# Fitting a helical minibinder to a STAS domain

The surface in question is a mostly helical patch, with adjoining loops, on a STAS domain-containing protein from Actinomycetes. It mixes hydrophobic side chains with polar and charged ones, and the minibinder that covers it is 71 residues long.

Target sequence: MHVIVGTDRTRIVLSGEVDADLGPELQEATAEAEQRGLPIEVDAHHVTFMDSSGVAFLARLSIRSEHRVRLLRVPPTVRFLLEVTRIGELLDVVDDDDTAEPFEPVDSTTP

Starting binder: SRRRAQARFRRLYERHYARNERIFRREHGPEAVASLAGRVEVDDRALHNLKRKDPEGKRAFRDLLRALNAN

Modelled complex:
Amino acid sequence: MHVIVGTDRTRIVLSGEVDADLGPELQEATAEAEQRGLPIEVDAHHVTFMDSSGVAFLARLSIRSEHRVRLLRVPPTVRFLLEVTRIGELLDVVDDDDTAEPFEPVDSTTP
Amino acid sequence: SRRRAQARFRRLYERHYARNERIFRREHGPEAVASLAGRVEVDDRALHNLKRKDPEGKRAFRDLLRALNAN
């Protein structure tokens, strides 16, 4: 998981399985993003699986942010889960497959 | 088919959500169920139970994954 801070937004890049075990890392990443006050984007292109714990965490992040969290490049399984579940309604899923466009990073990523 | 796999999963999810909402309300009261934190917890329980404790739910989830990846 990587956090990339740009001039106008923060991007969290997820990969592999996103479940309850990833919760502490996601919590740290969101605390950093909240500290900066920028819109948050989550890139899910390399996510192989996401359970309800992962979705719930992103929903809580969206609520604490001034801007709804945008979820990018969502795999079909995750997309369907967000469409059918109640907590998925709290996220903005971007439908176009715009690549995670490079933006000018301002600060370093956090491991 | 993809549509049938999705419909089956949706039906099972709603059943598990309703059950877990009733349980959560009994545990914490109606105000907790209405809260955002409560809604998130109920949904998390519903999906977990569907995928882990319900044999029909396990099959429906597997069939859903297969249908969505076949395309």

All structures and binding effects here are model predictions, so experiments might show something different. Each trial mutates the template, meaning the best binder so far, and is compared with it.

## Helix 1 and the contacts around target S52

Trial 1 makes Q6->M in binder helix 1. The starting design cannot be placed reliably on the target, so Q6 has no assignable partners. The model suggests that the mutation loosens binding. The variant's placement is also uncertain, leaving no contacts to explain the loss.

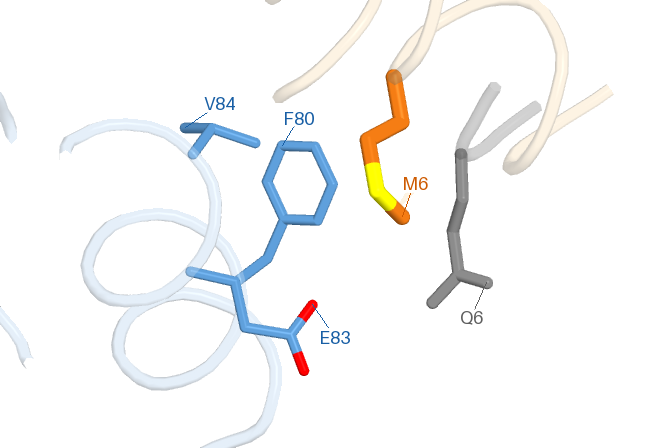
Q6->M near target F80, E83 and V84, with the old side chain gray, the new one orange and target residues blue. The close-ups each come from a single predicted structure, whose polar contacts are dashed; the description keeps to bonds found in a majority of the models.

Trial 2 combines D44->N in helix 3 with L65->V in helix 4, again with no earlier contacts to go on. The predicted result is a gain in binding, and this variant becomes the template. The binder now has a defined position: N44 rests on target S52 and hydrogen-bonds to its backbone and to S53, while V65 grazes target T77. Removing a negative charge near target D51 may help, though neither mutation is tested alone.

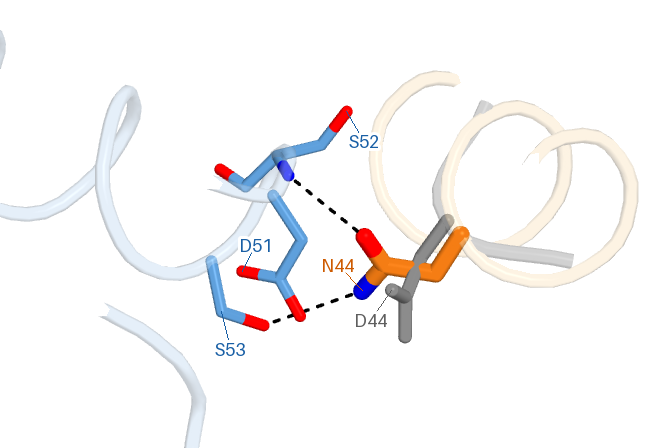
D44->N beside target D51, S52 and S53, with the old binder overlaid on the new pose.

Trial 3 makes Q6->I, N44->T and V65->Q, replacing residues that meet target F80, S52/S53 and T77, respectively. The modeled complex seems more loosely bound. It no longer settles into a dependable arrangement, perhaps because threonine cannot reproduce the asparagine's hydrogen bonds, but any of the three could be responsible.

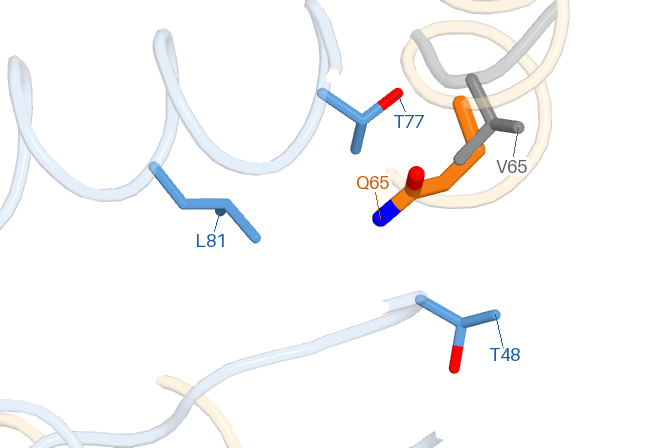
V65->Q overlaid on the earlier pose, near target T48, T77 and L81.

Trial 4 tests D43->H, where the aspartate hydrogen-bonds to target S52 and lies against T85 and I87. The binder is predicted to bind far less tightly. Its docking becomes uncertain, and a plausible reading is that the histidine ring is too bulky for this spot.

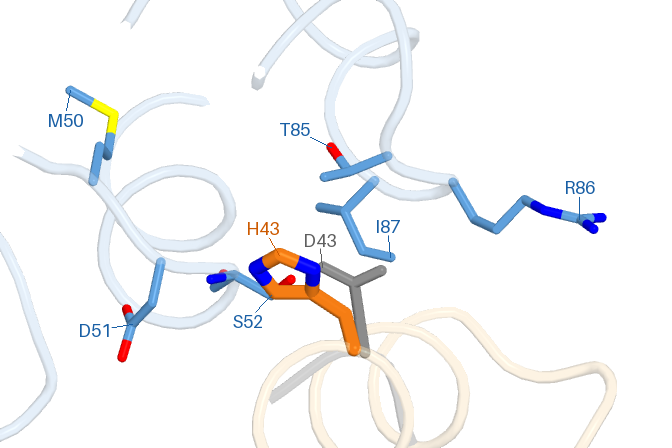
D43->H overlaid on the earlier pose, among target S52, T85 and I87.

## Target F80, V84 and their surroundings

Trial 5 makes R10->Q, replacing an arginine that lies across target F80 and V84. The model suggests that this greatly loosens binding. No trustworthy interface remains. Arginine's long chain can cover hydrophobic surface while holding its charge toward the edge, and the shorter, neutral glutamine probably cannot fill that role.

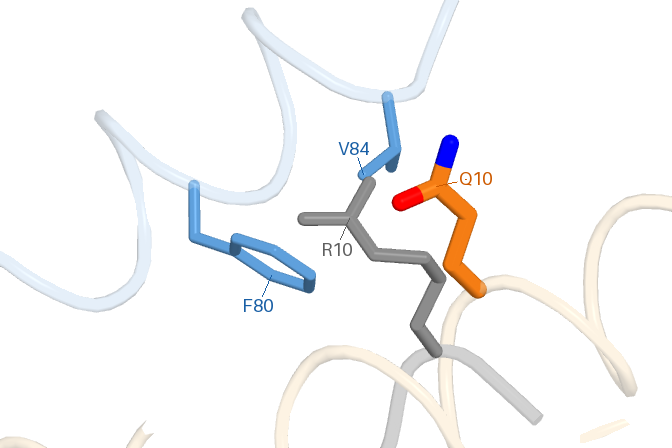
R10->Q next to target F80 and V84.

Trial 6 pairs Q6->F with L36->M. Q6 rests on target F80, and L36 brushes target I87 and L90. Computed binding shows a large loss relative to the template. The variant lacks a clear placement; a phenyl ring might crowd F80, but its effect cannot be separated from the methionine's.

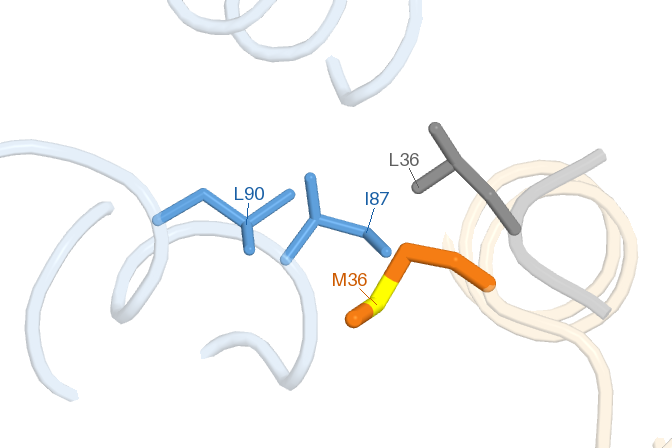
L36->M overlaid on the earlier pose, beside target I87 and L90.

Trial 7 makes E14->Y, K51->W and L68->K. On the target side, the glutamate skims R86, the lysine meets F49, and the leucine covers P76, T77 and F80. The predicted complex seems much more loosely bound, and its geometry is unresolved. Putting a charge into the leucine's largely nonpolar site is one suspect, and the bulk of tryptophan is another.

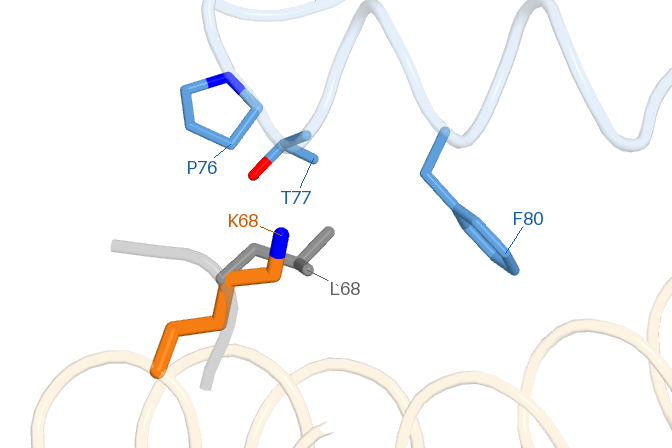
L68->K overlaid on the earlier pose, against target P76, T77 and F80.

Trial 8 combines F9->H, Y17->L and F61->D. F9 sits on target F80 and L81, Y17 on target R86, and F61 on target F49 and L81. In the model, the binder appears to bind far less tightly and has no settled position. Both phenylalanines face hydrophobic side chains, so polar replacements are likely costly, although the individual effects are unknown.

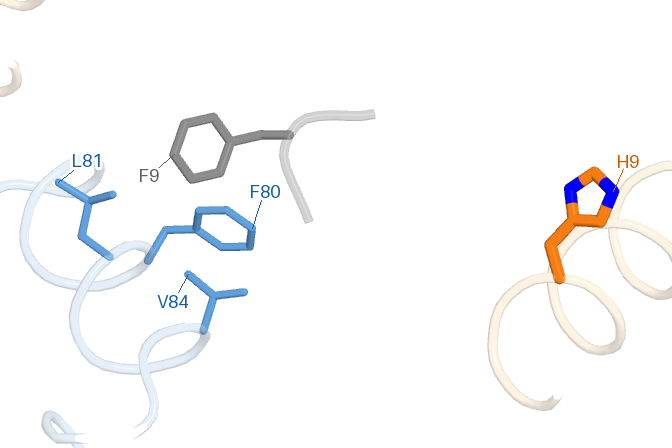
F9->H overlaid on the earlier pose, facing target F80, L81 and V84.

Trial 9 tries N69->S, at a residue in only light contact with target T77. The modeled complex suggests essentially no change in binding, so the template from trial 2 stays. Serine makes the same glancing contact, as one might expect of a peripheral position.

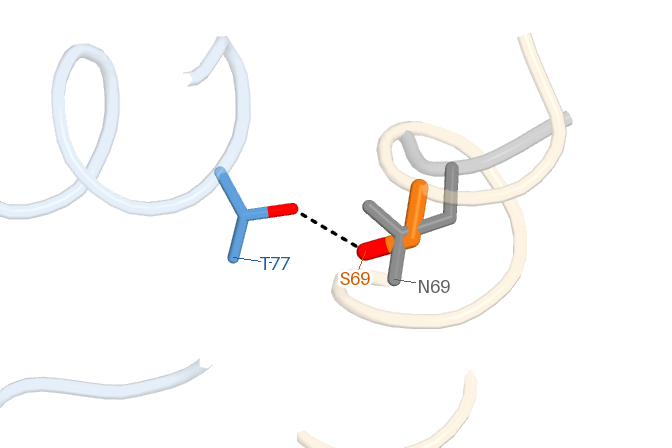
N69->S near target T77, with the old binder overlaid on the new pose.

## The target's D51 loop and the neighboring hydrophobic patch

Trial 10 makes K51->I, replacing the binder lysine that leans on target F49. Predicted binding improves, and the mutation joins the template. I51 lies against target D51, and binder R52 gains a salt bridge to that aspartate. Meanwhile, binder Y17 loses contact with target R86, and binder D43 with target I87. A compact hydrophobic side chain may let helix 3 sit more favorably against the loop.

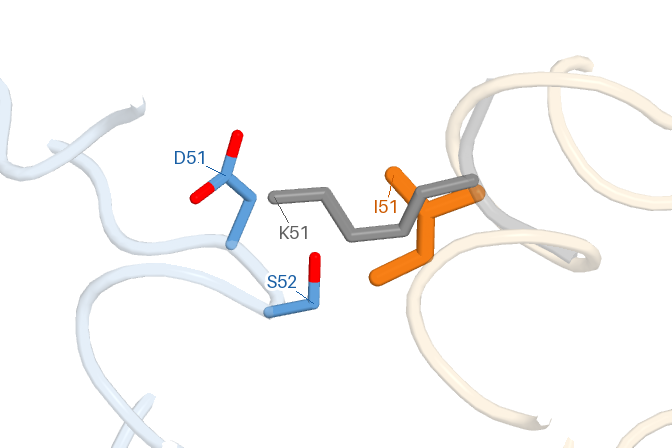
K51->I beside target D51 and S52, with the old binder overlaid on the new pose.

Trial 11 makes F9->M and F61->I, changing the rings that together cover target F49, F80 and L81. The computed complex seems far more loosely bound, with no reliable contacts to inspect. Since both replacements are hydrophobic, aromatic size or shape probably matters at one position or both.

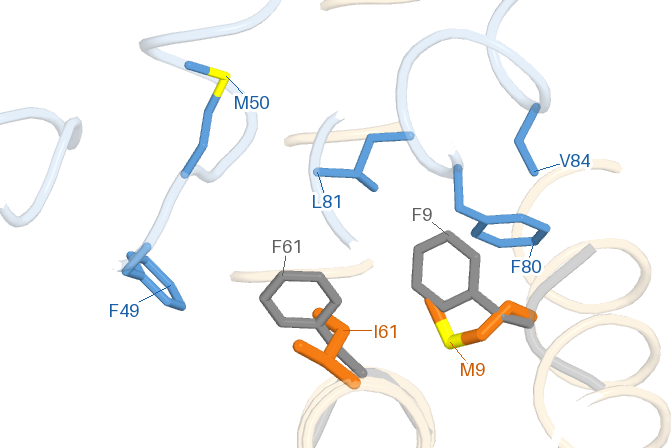
F9->M and F61->I overlaid on the earlier pose, around target F49, F80 and L81.

Trial 12 pairs R10->K with Y13->E. In this template R10 only skims target F80 and V84, while Y13 rests on target V84 and T85. The binder is expected to bind much less tightly, and the model cannot place it with confidence. Glutamate may be a poor neighbor for the valine, and lysine may not stand in for arginine despite sharing its charge.

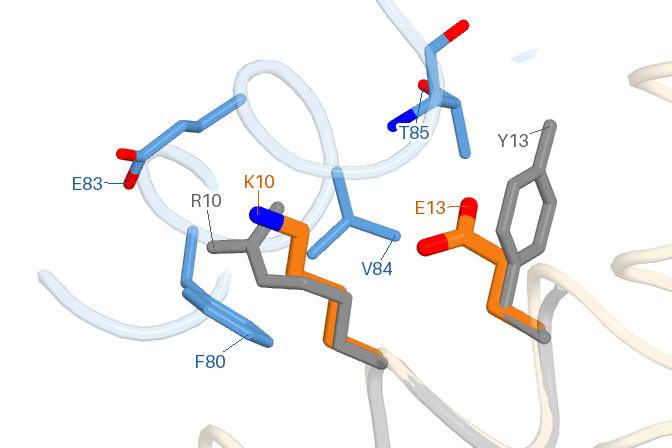
Y13->E and R10->K overlaid on the earlier pose, near target F80, E83, V84 and T85.

Trial 13 tests I51->N, at the isoleucine lying against target D51. The modeled complex suggests much looser binding. N51 only just reaches target D51 and S52, and a new contact between binder V65 and target F49 does not compensate. Isoleucine outranks both lysine and asparagine here, which points to a need for snug nonpolar packing even beside a polar loop.

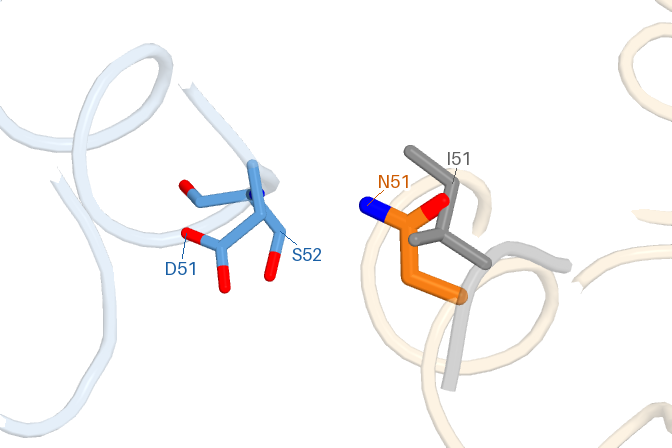
I51->N next to target D51 and S52.

## Along helix 3 and its flanking helices

Trial 14 makes D43->A. In the current template, this aspartate contacts only target T85. The prediction is a large gain in binding, and A43 is carried forward. Alanine lightly touches target T85 and I87, while binder R10 gains a salt bridge with target E83 and closer packing on V84. Taken with the histidine result, this suggests a tight site where a small, uncharged residue lets the rest of the interface close up.

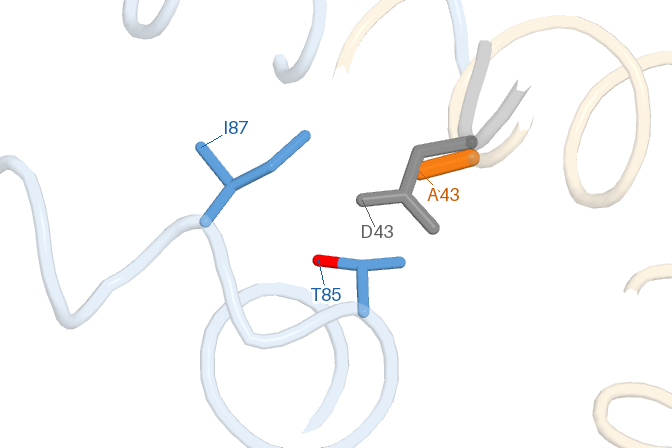
D43->A facing target T85 and I87.

Trial 15 tries R39->I, at an arginine with no persistent target partner. The modeled complex seems about as tightly bound. Isoleucine finds no partner either, so the added hydrophobic surface apparently goes unused.

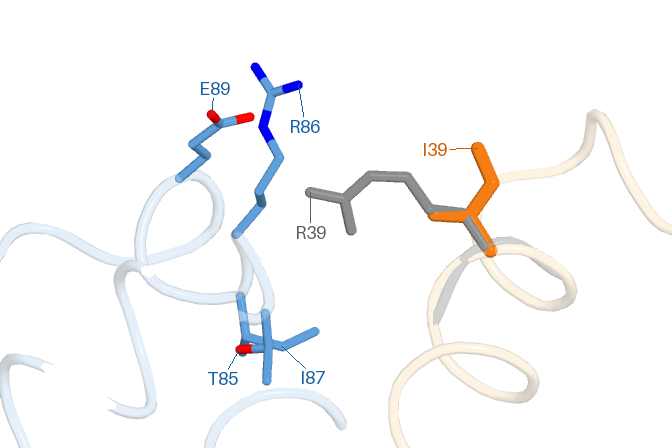
R39->I with target T85, R86, I87 and E89.

Trial 16 changes the same unengaged arginine with R39->K. The binder is predicted to bind about as tightly as before. Lysine keeps the positive charge and likewise forms no lasting contact.

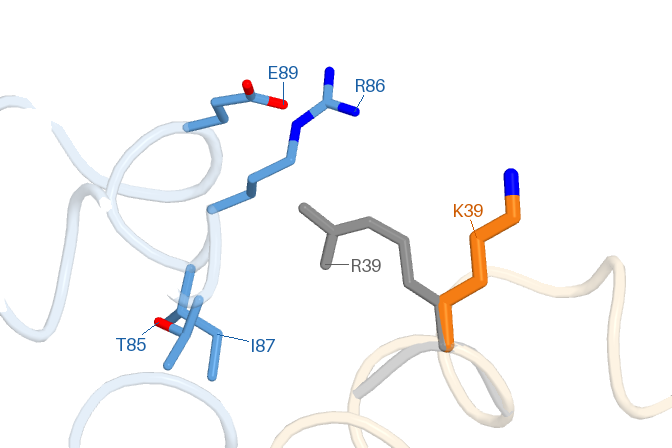
R39->K with target T85, R86, I87 and E89.

Trial 17 makes R39->Q, again starting from the unpartnered arginine. The model suggests little change in binding, and the template keeps R39. Glutamine also stays free of the target, so neither charge nor shape seems to matter much here.

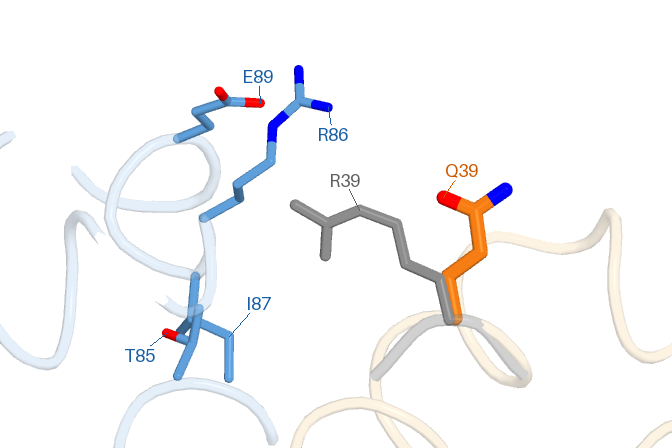
R39->Q with target T85, R86, I87 and E89.

Trial 18 combines R39->Q, N44->I and R52->H. R39 has no regular contact, N44 now rests on target A56, and R52 forms the salt bridge with target D51. Computed binding shows a gain, and all three mutations enter the template. Q39 remains free, I44 lies on A56, and H52 both packs against D51 and hydrogen-bonds to it. Binder E41 also gains a salt bridge with target R60.

Because R39->Q alone makes little difference, the benefit probably comes from position 44, position 52 or both. Isoleucine is a natural match for alanine's methyl group, and histidine offers a flat surface along with its hydrogen bond.

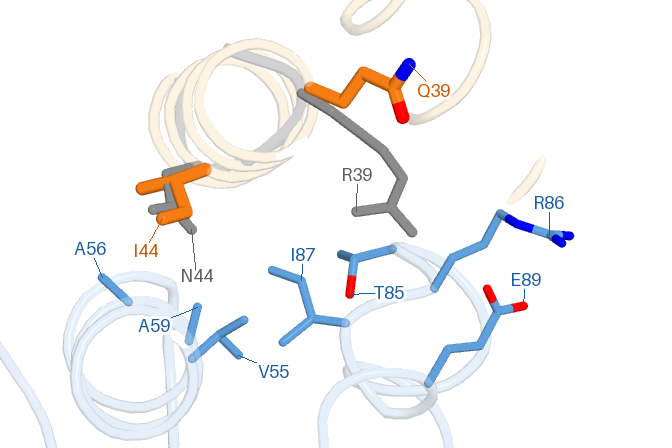
N44->I and R39->Q, with target residues including V55, A56, A59 and I87.

Trial 19 pairs Y13->N with L68->I. Y13 covers target V84 and T85, and L68 covers target P76, T77 and F80. The predicted complex seems about as tightly bound, so the template is unchanged. N13 still touches V84 and hydrogen-bonds to its backbone, I68 keeps P76 and T77 but loses F80, and binder V40 picks up target I87. The new contacts may roughly offset the lost ones.

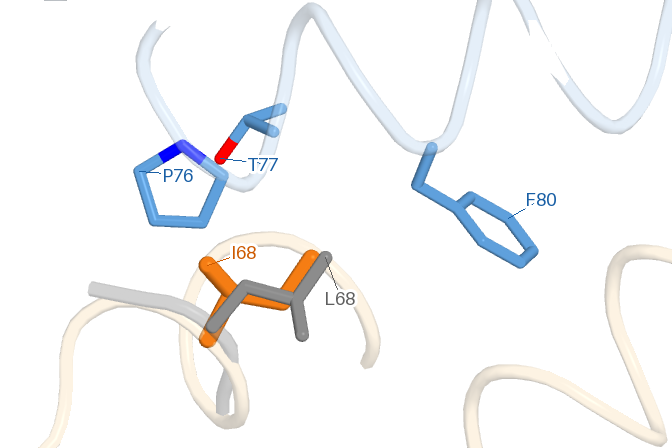
L68->I beside target P76, T77 and F80.

## The interface as a whole

The best design comes from trial 18 and is predicted to bind far better than the start. It carries R39->Q, D43->A, D44->I, K51->I, R52->H and L65->V.

Final binder: SRRRAQARFRRLYERHYARNERIFRREHGPEAVASLAGQVEVAIRALHNLIHKDPEGKRAFRDLVRALNAN

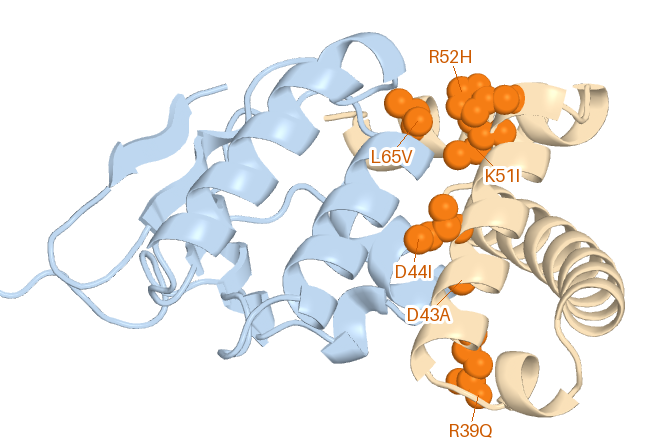
The final complex, with the target pale blue, the binder pale orange and side chains that differ from the start as orange spheres.

The predictions favor a binder that covers target F49, F80 and L81 with aromatic rings at positions 9 and 61, supported by L64 and an aliphatic residue at 68. Beside that patch they favor arginine at binder position 10, which can lie on target V84 while pairing with E83. Binder position 13 accepts tyrosine, or asparagine when accompanied by I68.

On helix 3, they favor a small, neutral residue at 43 and isoleucine at 51, the two gains shown by single mutations. The best design also sets I44 on target A56, L47 against target S52, V55 and T85, and L36 and V40 on target L90 and I63. Its polar contacts link binder H48, H52 and E41 to target S52, D51 and R60, respectively. Binder positions 39 and 69 tolerate the replacements tried.

The clearest things to avoid are bulk or negative charge at binder position 43, asparagine at 51 and glutamine at 10. On the less direct evidence of combined mutations, the predictions also disfavor replacing both phenylalanines or putting a charge at 13 or 68.